# Mutating a nanobody against a lipoyl-binding domain

The target is a lipoyl-binding domain-containing protein from Clostridia, possibly just one domain of it: MAEIITMPRLGSTMKEGTIIEWLKKEGDHIDEGEELFVVETSKLTNEVESEVEGFLLKILAEAADEDADETAAIPCQSPVCIIGEKDEDISDLLEQCK

The starting nanobody, numbered sequentially like the target and not by an antibody scheme: DVQLVESGGGLVQPGGSLRLSCAASGDISRIVYDGWYRQAPGKQRELVATIDNKGDTDYADSVKGRFTISRDNAKNTVYLQMNSLRPEDTAVYYCNALAFKRPSILRLYWGQGTLVTVSS

Predicted complex (target, then binder):
Amino acid sequence: MAEIITMPRLGSTMKEGTIIEWLKKEGDHIDEGEELFVVETSKLTNEVESEVEGFLLKILAEAADEDADETAAIPCQSPVCIIGEKDEDISDLLEQCK
Amino acid sequence: DVQLVESGGGLVQPGGSLRLSCAASGDISRIVYDGWYRQAPGKQRELVATIDNKGDTDYADSVKGRFTISRDNAKNTVYLQMNSLRPEDTAVYYCNALAFKRPSILRLYWGQGTLVTVSS
């Protein structure tokens, strides 16, 4: 069953973060504990590990362009990607992410 | 987890009305969206209406002006009021909810479906 991964709260005062790099590509198999992407906040830069096993079906929030300034910050709990079964139909889930 | 149970389906004549109910239980405070979908025989499931946690609604073009989605927070129930029903509205209607399973993980939960038949 596909699940939406949202921007995690990496610290108690964190309200948003910027994805500066995806470490996996759409179609990749992801083990629980594998690093998915790199988040930058005002206080830290950290790799974010997957809490679930599955296939990375869709990246919803692209990494910020290094040349663009960081107006691309993403609020915590906002969708960033979808992980599920290989080739799972996620059309209903995508409709709900709007 | 969230559990959803639909009710209110049945047989109705064209031009008639039905109200579908979707009762939610479990971790209902984690729901961010509710929706109604339908699937007619031999067709793909299609979105009918959504309502978010702020009360904002959206509708498929085929049902605008005839169907109304609403929520009763005291009863933890989402409704679909269906007016001016047509034979092409015949389908199994499913409710769903998008809810946090964990603080950073959203999952889509589905009901079992309720049959609506519009027949002259």

Every structure and binding effect described here is a computational prediction, not a measurement.

1. Which way does D58E, in the nanobody's CDR2, move binding? Predicted binding stays about level. Neither aspartate nor the longer glutamate makes a lasting contact with the target, so the extra reach seems to buy nothing. The starting design remains the reference, the best design so far, on which each new mutant is built.

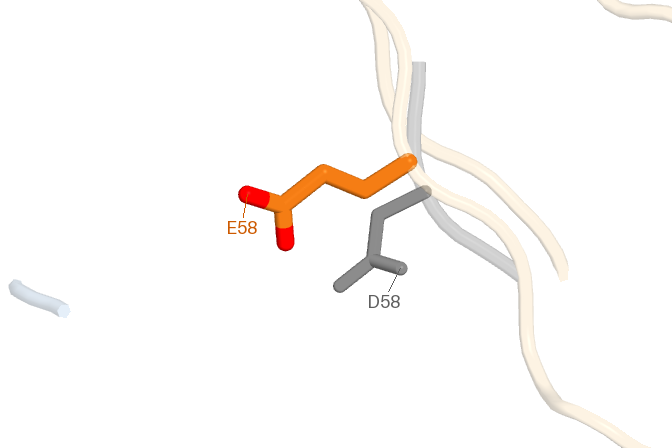
D58E, with the old side chain in gray and the new one in orange; target residues are blue in close-ups, but none is near enough to appear here. Here and below, any dashes link polar atoms that lie close in one sampled model; the text counts only contacts that most of the models share.

2. Could Y33R, in CDR1, boost binding? Yes, the predicted gain is large. The tyrosine only grazes Q96, in a helix near the target's C-terminus. Arginine lies against that residue and hydrogen-bonds to its backbone, while the nanobody's framework Y37 gains a hydrogen bond to the target's E95. A long, flexible hydrogen-bond donor probably suits this spot because backbone carbonyls near a helix end often lack partners. This mutant becomes the reference.

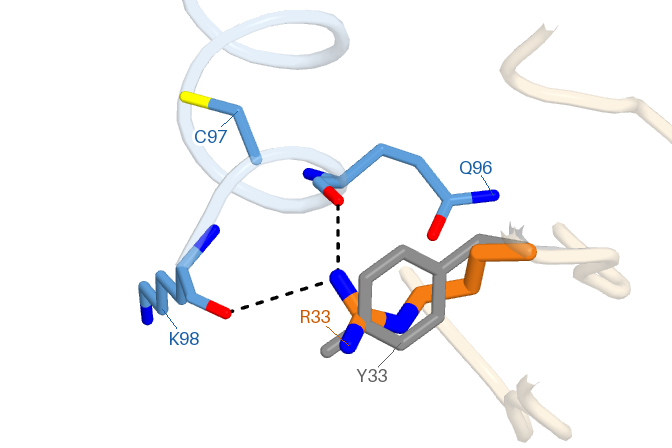
Y33R beside the target's Q96, C97 and K98.

3. Does R33L, at the same CDR1 position, reduce affinity? Yes, predicted affinity falls sharply. Leucine still rests against the target's Q96, but its hydrocarbon side chain cannot hydrogen-bond to the backbone there. The nanobody's L98 also loses touch with Q96. Simply covering this spot appears to be a poor substitute for the polar bond, and R33 stays.

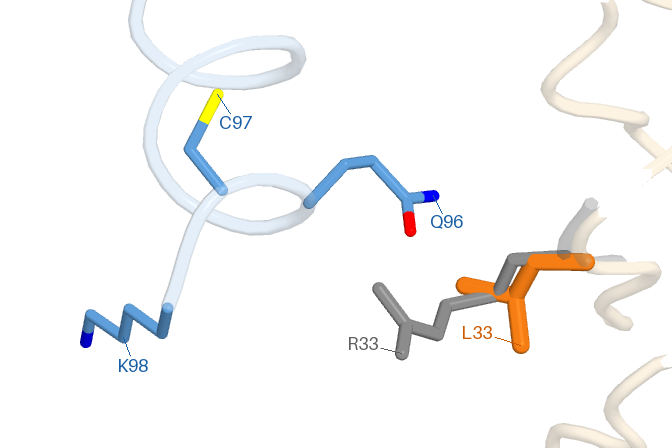
R33L with target residues Q96, C97 and K98.

4. Does binding survive S104T, in CDR3, intact? Yes, it is predicted to be about the same. Threonine keeps a hydroxyl and repeats what serine does: backbone hydrogen bonding with T6 on a target strand, packing on the target's P8 and a hydrogen bond to its E51. The neighboring nanobody residue I105 slips off E51. The added methyl brings no evident benefit, so the reference keeps serine.

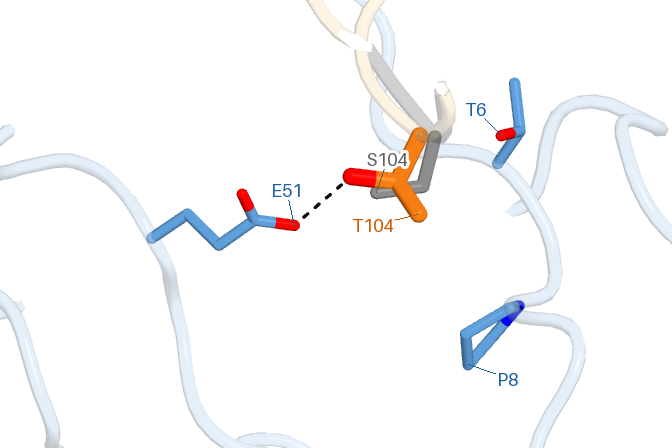
S104T among the target's T6, P8 and E51.

5. In which direction does L98I, in CDR3, shift binding? Downward, according to the prediction. Leucine touches both Q96 and C97 of the target, whereas isoleucine holds only Q96. The two side chains are the same size, but isoleucine branches closer to the backbone, which may be the wrong shape for spanning both residues. L98 is retained.

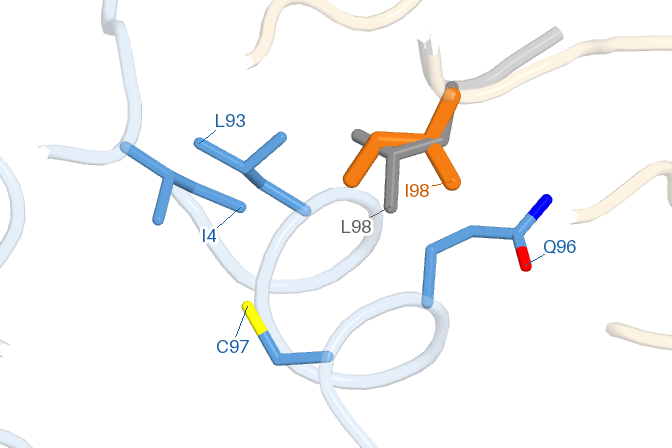
L98I near the target's I4, L93, Q96 and C97.

6. Could I105F, in CDR3, strengthen binding? No, it is predicted to weaken it greatly. Isoleucine sits against the target's E3 and E51. Phenylalanine adds I5 and V52, and the nanobody's F100 picks up the target's T6. However, the nanobody loses hydrogen bonds from the P103 backbone to Q77 and from S104 to E51, along with the contact between its L98 and the target's Q96. The ring seems to make room for itself at the expense of the surrounding loop, and it is not kept.

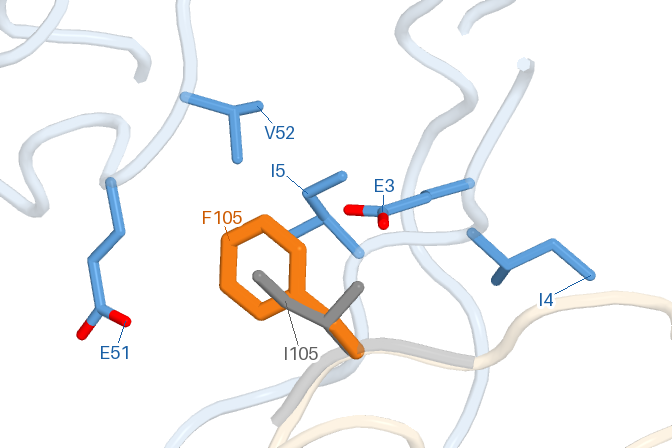
I105F with the target's E3, I4, I5, E51 and V52.

7. Does S104P, in CDR3, lower affinity? No, modelled affinity holds roughly steady. Proline gives up the hydrogen bond to the target's E51 but keeps the backbone bonding with T6, and its ring lies against T6 and P8. Elsewhere the nanobody's F100 gains T6, while its L98, P103 and I105 lose contacts with Q96, Q77 and E51, respectively. Since serine, threonine and proline fare alike, the backbone probably matters more here than the hydroxyl. The reference is unchanged.

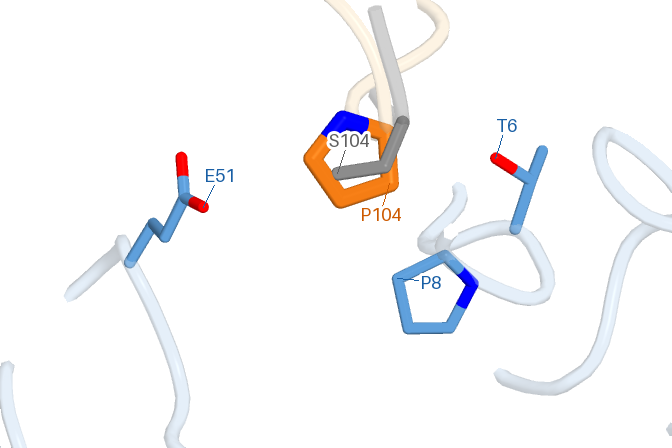
S104P beside target residues T6, P8 and E51.

8. Does binding come through L98V, in CDR3, unharmed? No, the computed loss is large. Like isoleucine, valine keeps the target's Q96 but misses C97, and this time the nanobody's Y37 also loses its hydrogen bond to E95. Valine both branches early and is smaller, which may explain why it fares worse than isoleucine. Leucine stays.

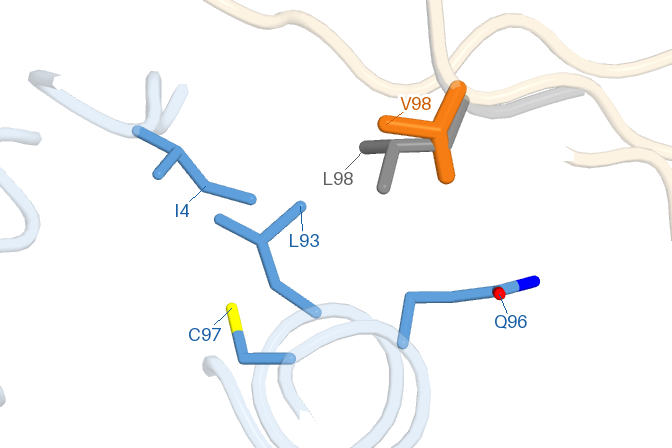
L98V near the target's I4, L93, Q96 and C97.

9. What does D34T, in CDR1, do to binding? Very little, by prediction. Aspartate and threonine both just brush the target's Q96, so the negative charge appears dispensable. The nanobody's R107 stops packing against the target's E3, with no clear cost. The mutation is not carried forward.

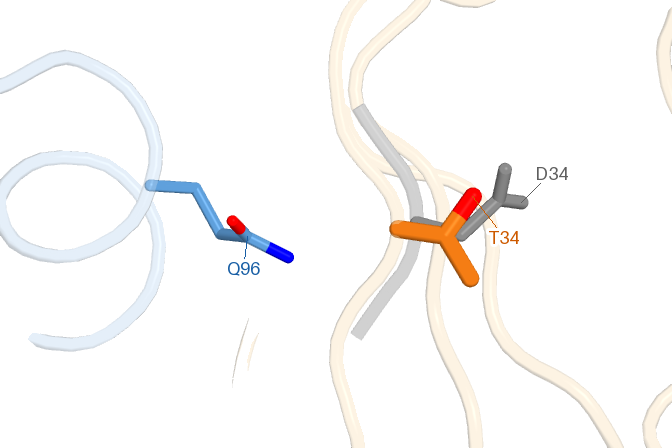
D34T next to the target's Q96.

10. Could D34Q, at the same position, improve binding? No, binding likely stays level. Glutamine is longer and can both donate and accept hydrogen bonds, yet it finds no stable partner, and even aspartate's faint touch on the target's Q96 disappears. This position seems peripheral to the interface, and D34 remains.

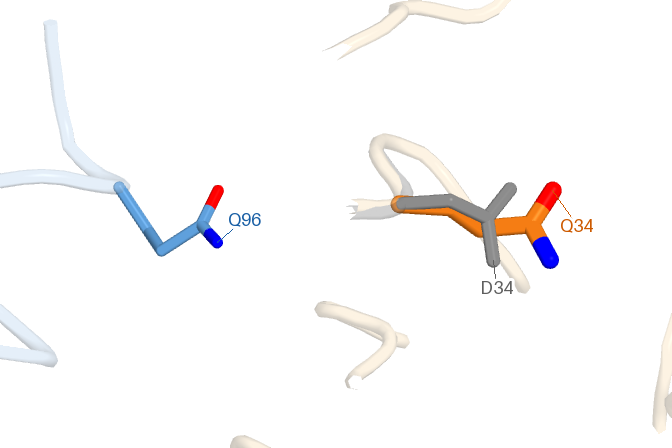
D34Q and the target's Q96.

11. Does N96Y, in the nanobody's CDR3, reduce affinity? No, predicted affinity increases. The asparagine hydrogen-bonds to the target's Q96, which happens to share its number. Tyrosine also makes a hydrogen bond and adds packing against that glutamine. The nanobody's Y37 gains a hydrogen bond to Q96 too, although its R33 and L98 no longer pack there. A side chain offering both a polar tip and a broad ring plausibly holds the glutamine better. This mutant, carrying Y33R and N96Y, becomes the reference.

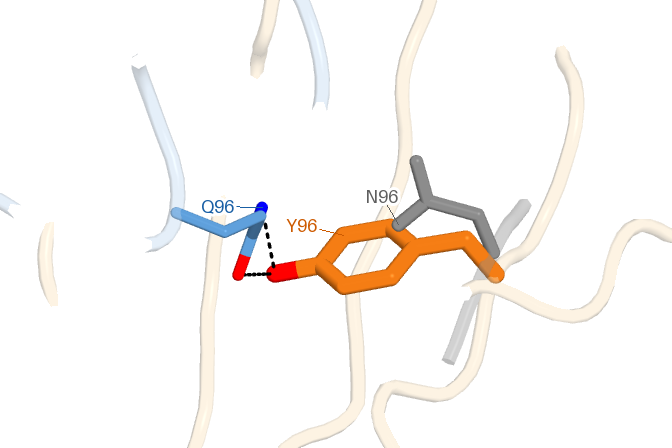
The nanobody's N96Y beside the target's Q96.

12. Does binding survive I105F intact on this new reference? No, it is predicted to weaken. The CDR3 phenylalanine again adds the target's I5 and V52 to E3 and E51, and the nanobody's P103 again loses its backbone hydrogen bond to Q77. The nanobody's R102 swaps its salt bridge from E51 to E3 and touches V52, while its K101 loses the bridge to E3. In both backgrounds, the extra bulk appears to disturb the loop's polar contacts. Isoleucine is retained.

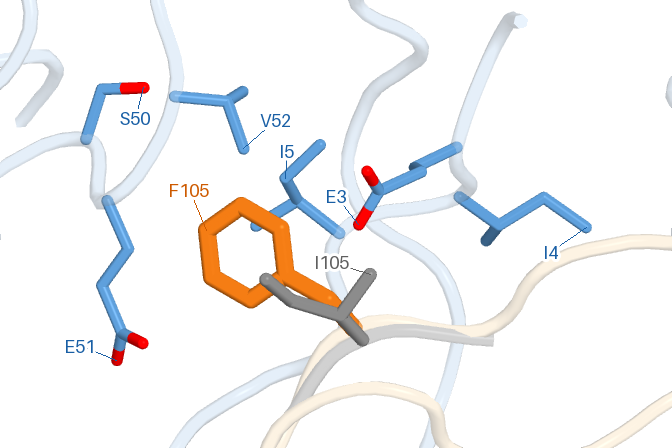
I105F with the target's E3, I4, I5, S50, E51 and V52.

13. Which way does L108Y, in CDR3, take binding? Steeply downward, in the prediction. Leucine nestles against D92, L93 and Q96 on the target's helix. Tyrosine keeps the last two and adds a hydrogen bond to Q96, but lets go of D92. The nanobody's Y37 loses its hydrogen bond to the D92 backbone, its W110 comes away from D92, and its P103 loses the bond to Q77. The larger ring probably upsets the fit against the helix, which one new hydrogen bond cannot repay. L108 stays.

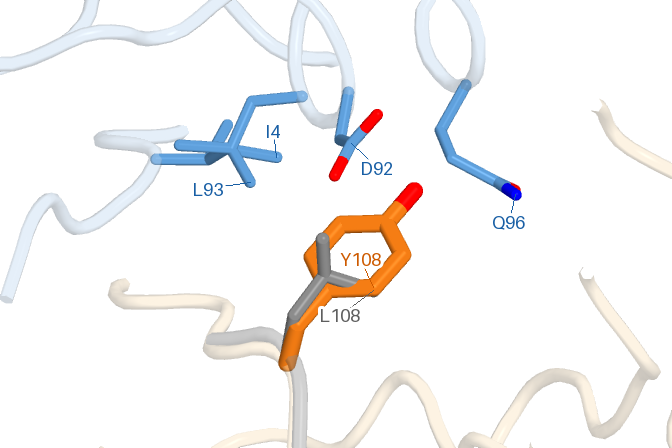
L108Y among the target's I4, D92, L93 and Q96.

14. Could L106M, in CDR3, boost binding? No, predicted binding is about unchanged. Both residues pair backbone to backbone with I4 on the target's strand and lay their side chains against I4 and T6. The only loss is the packing of the nanobody's R107 on the target's E3. Methionine seems an adequate hydrophobic stand-in, but with no advantage it is not adopted.

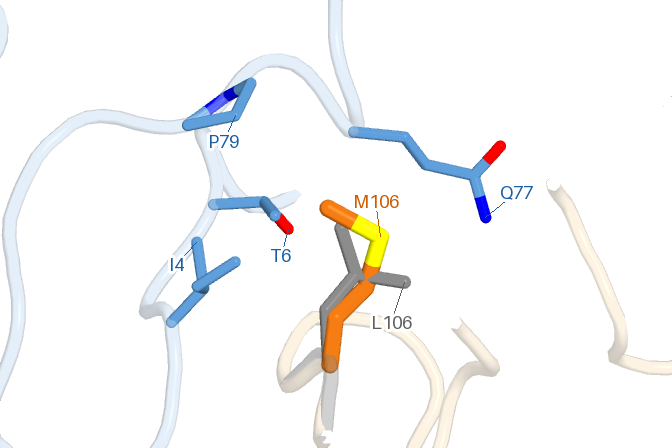
L106M near the target's I4, T6, Q77 and P79.

15. Does S104T reduce affinity now that the nanobody carries Y96? No, computed affinity is again about the same. Threonine preserves serine's contacts with the target's T6, P8 and E51. Its CDR3 neighbors give a little, with I105 leaving E51 and P103 losing its hydrogen bond to Q77. That bond also vanishes in several poorer mutants, so its loss alone probably does not explain them. Serine remains.

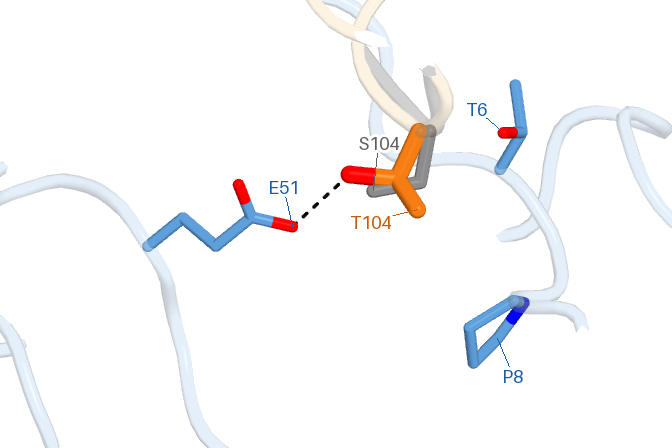
S104T with target residues T6, P8 and E51.

16. Does binding withstand R33Q, in CDR1? No, the predicted drop is large. In this reference, arginine hydrogen-bonds to both the side chain and the backbone of the target's Q96. The shorter, neutral glutamine manages only the side-chain bond. Tyrosine and leucine miss the backbone too, which suggests that reaching it is what sets arginine apart, though its charge may also help. R33 is kept.

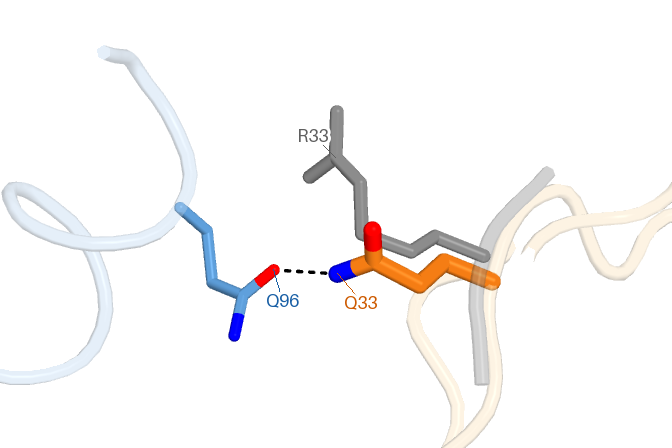
R33Q beside the target's Q96.

The best design overall carries Y33R and N96Y, and is predicted to bind far better than the start, with a confidently modelled interface: DVQLVESGGGLVQPGGSLRLSCAASGDISRIVRDGWYRQAPGKQRELVATIDNKGDTDYADSVKGRFTISRDNAKNTVYLQMNSLRPEDTAVYYCYALAFKRPSILRLYWGQGTLVTVSS

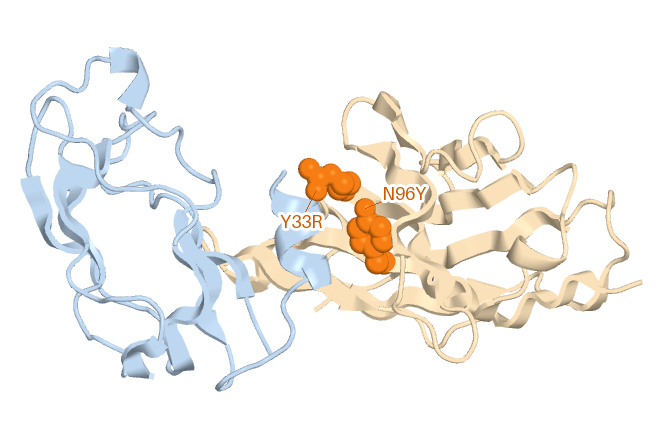
The final complex, with the target in pale blue, the nanobody in pale orange and the side chains changed from the start as orange spheres.

The predictions favor a binder that grips two parts of this target. The first is the helix bearing D92 to Q96, where both gains arise. Nanobody position 33 does best with arginine, which reaches the backbone of the target's Q96, and position 96 prefers tyrosine, which both bonds to and packs on that glutamine. Leucine is favored at 108, and also at 98, although that position is tested only before N96Y. The nanobody's framework residues Y37, R45, L47 and W110 also contact the helix, but none is varied.

The second part is the target's strand from E3 to T6, together with nearby E51 and Q77. Here CDR3 makes backbone hydrogen bonds through positions 104 and 106, and its positively charged K101 and R102 pair with the target's E3 and E51. Position 104 accepts serine, threonine or proline, 106 accepts leucine or methionine, and 105 prefers isoleucine to phenylalanine.

The changes tried at nanobody positions 34 and 58 make little difference. The predictions argue against giving up the arginine at 33, placing isoleucine or valine at 98, or putting larger aromatic rings at 105 and 108, where new contacts come at the cost of existing ones.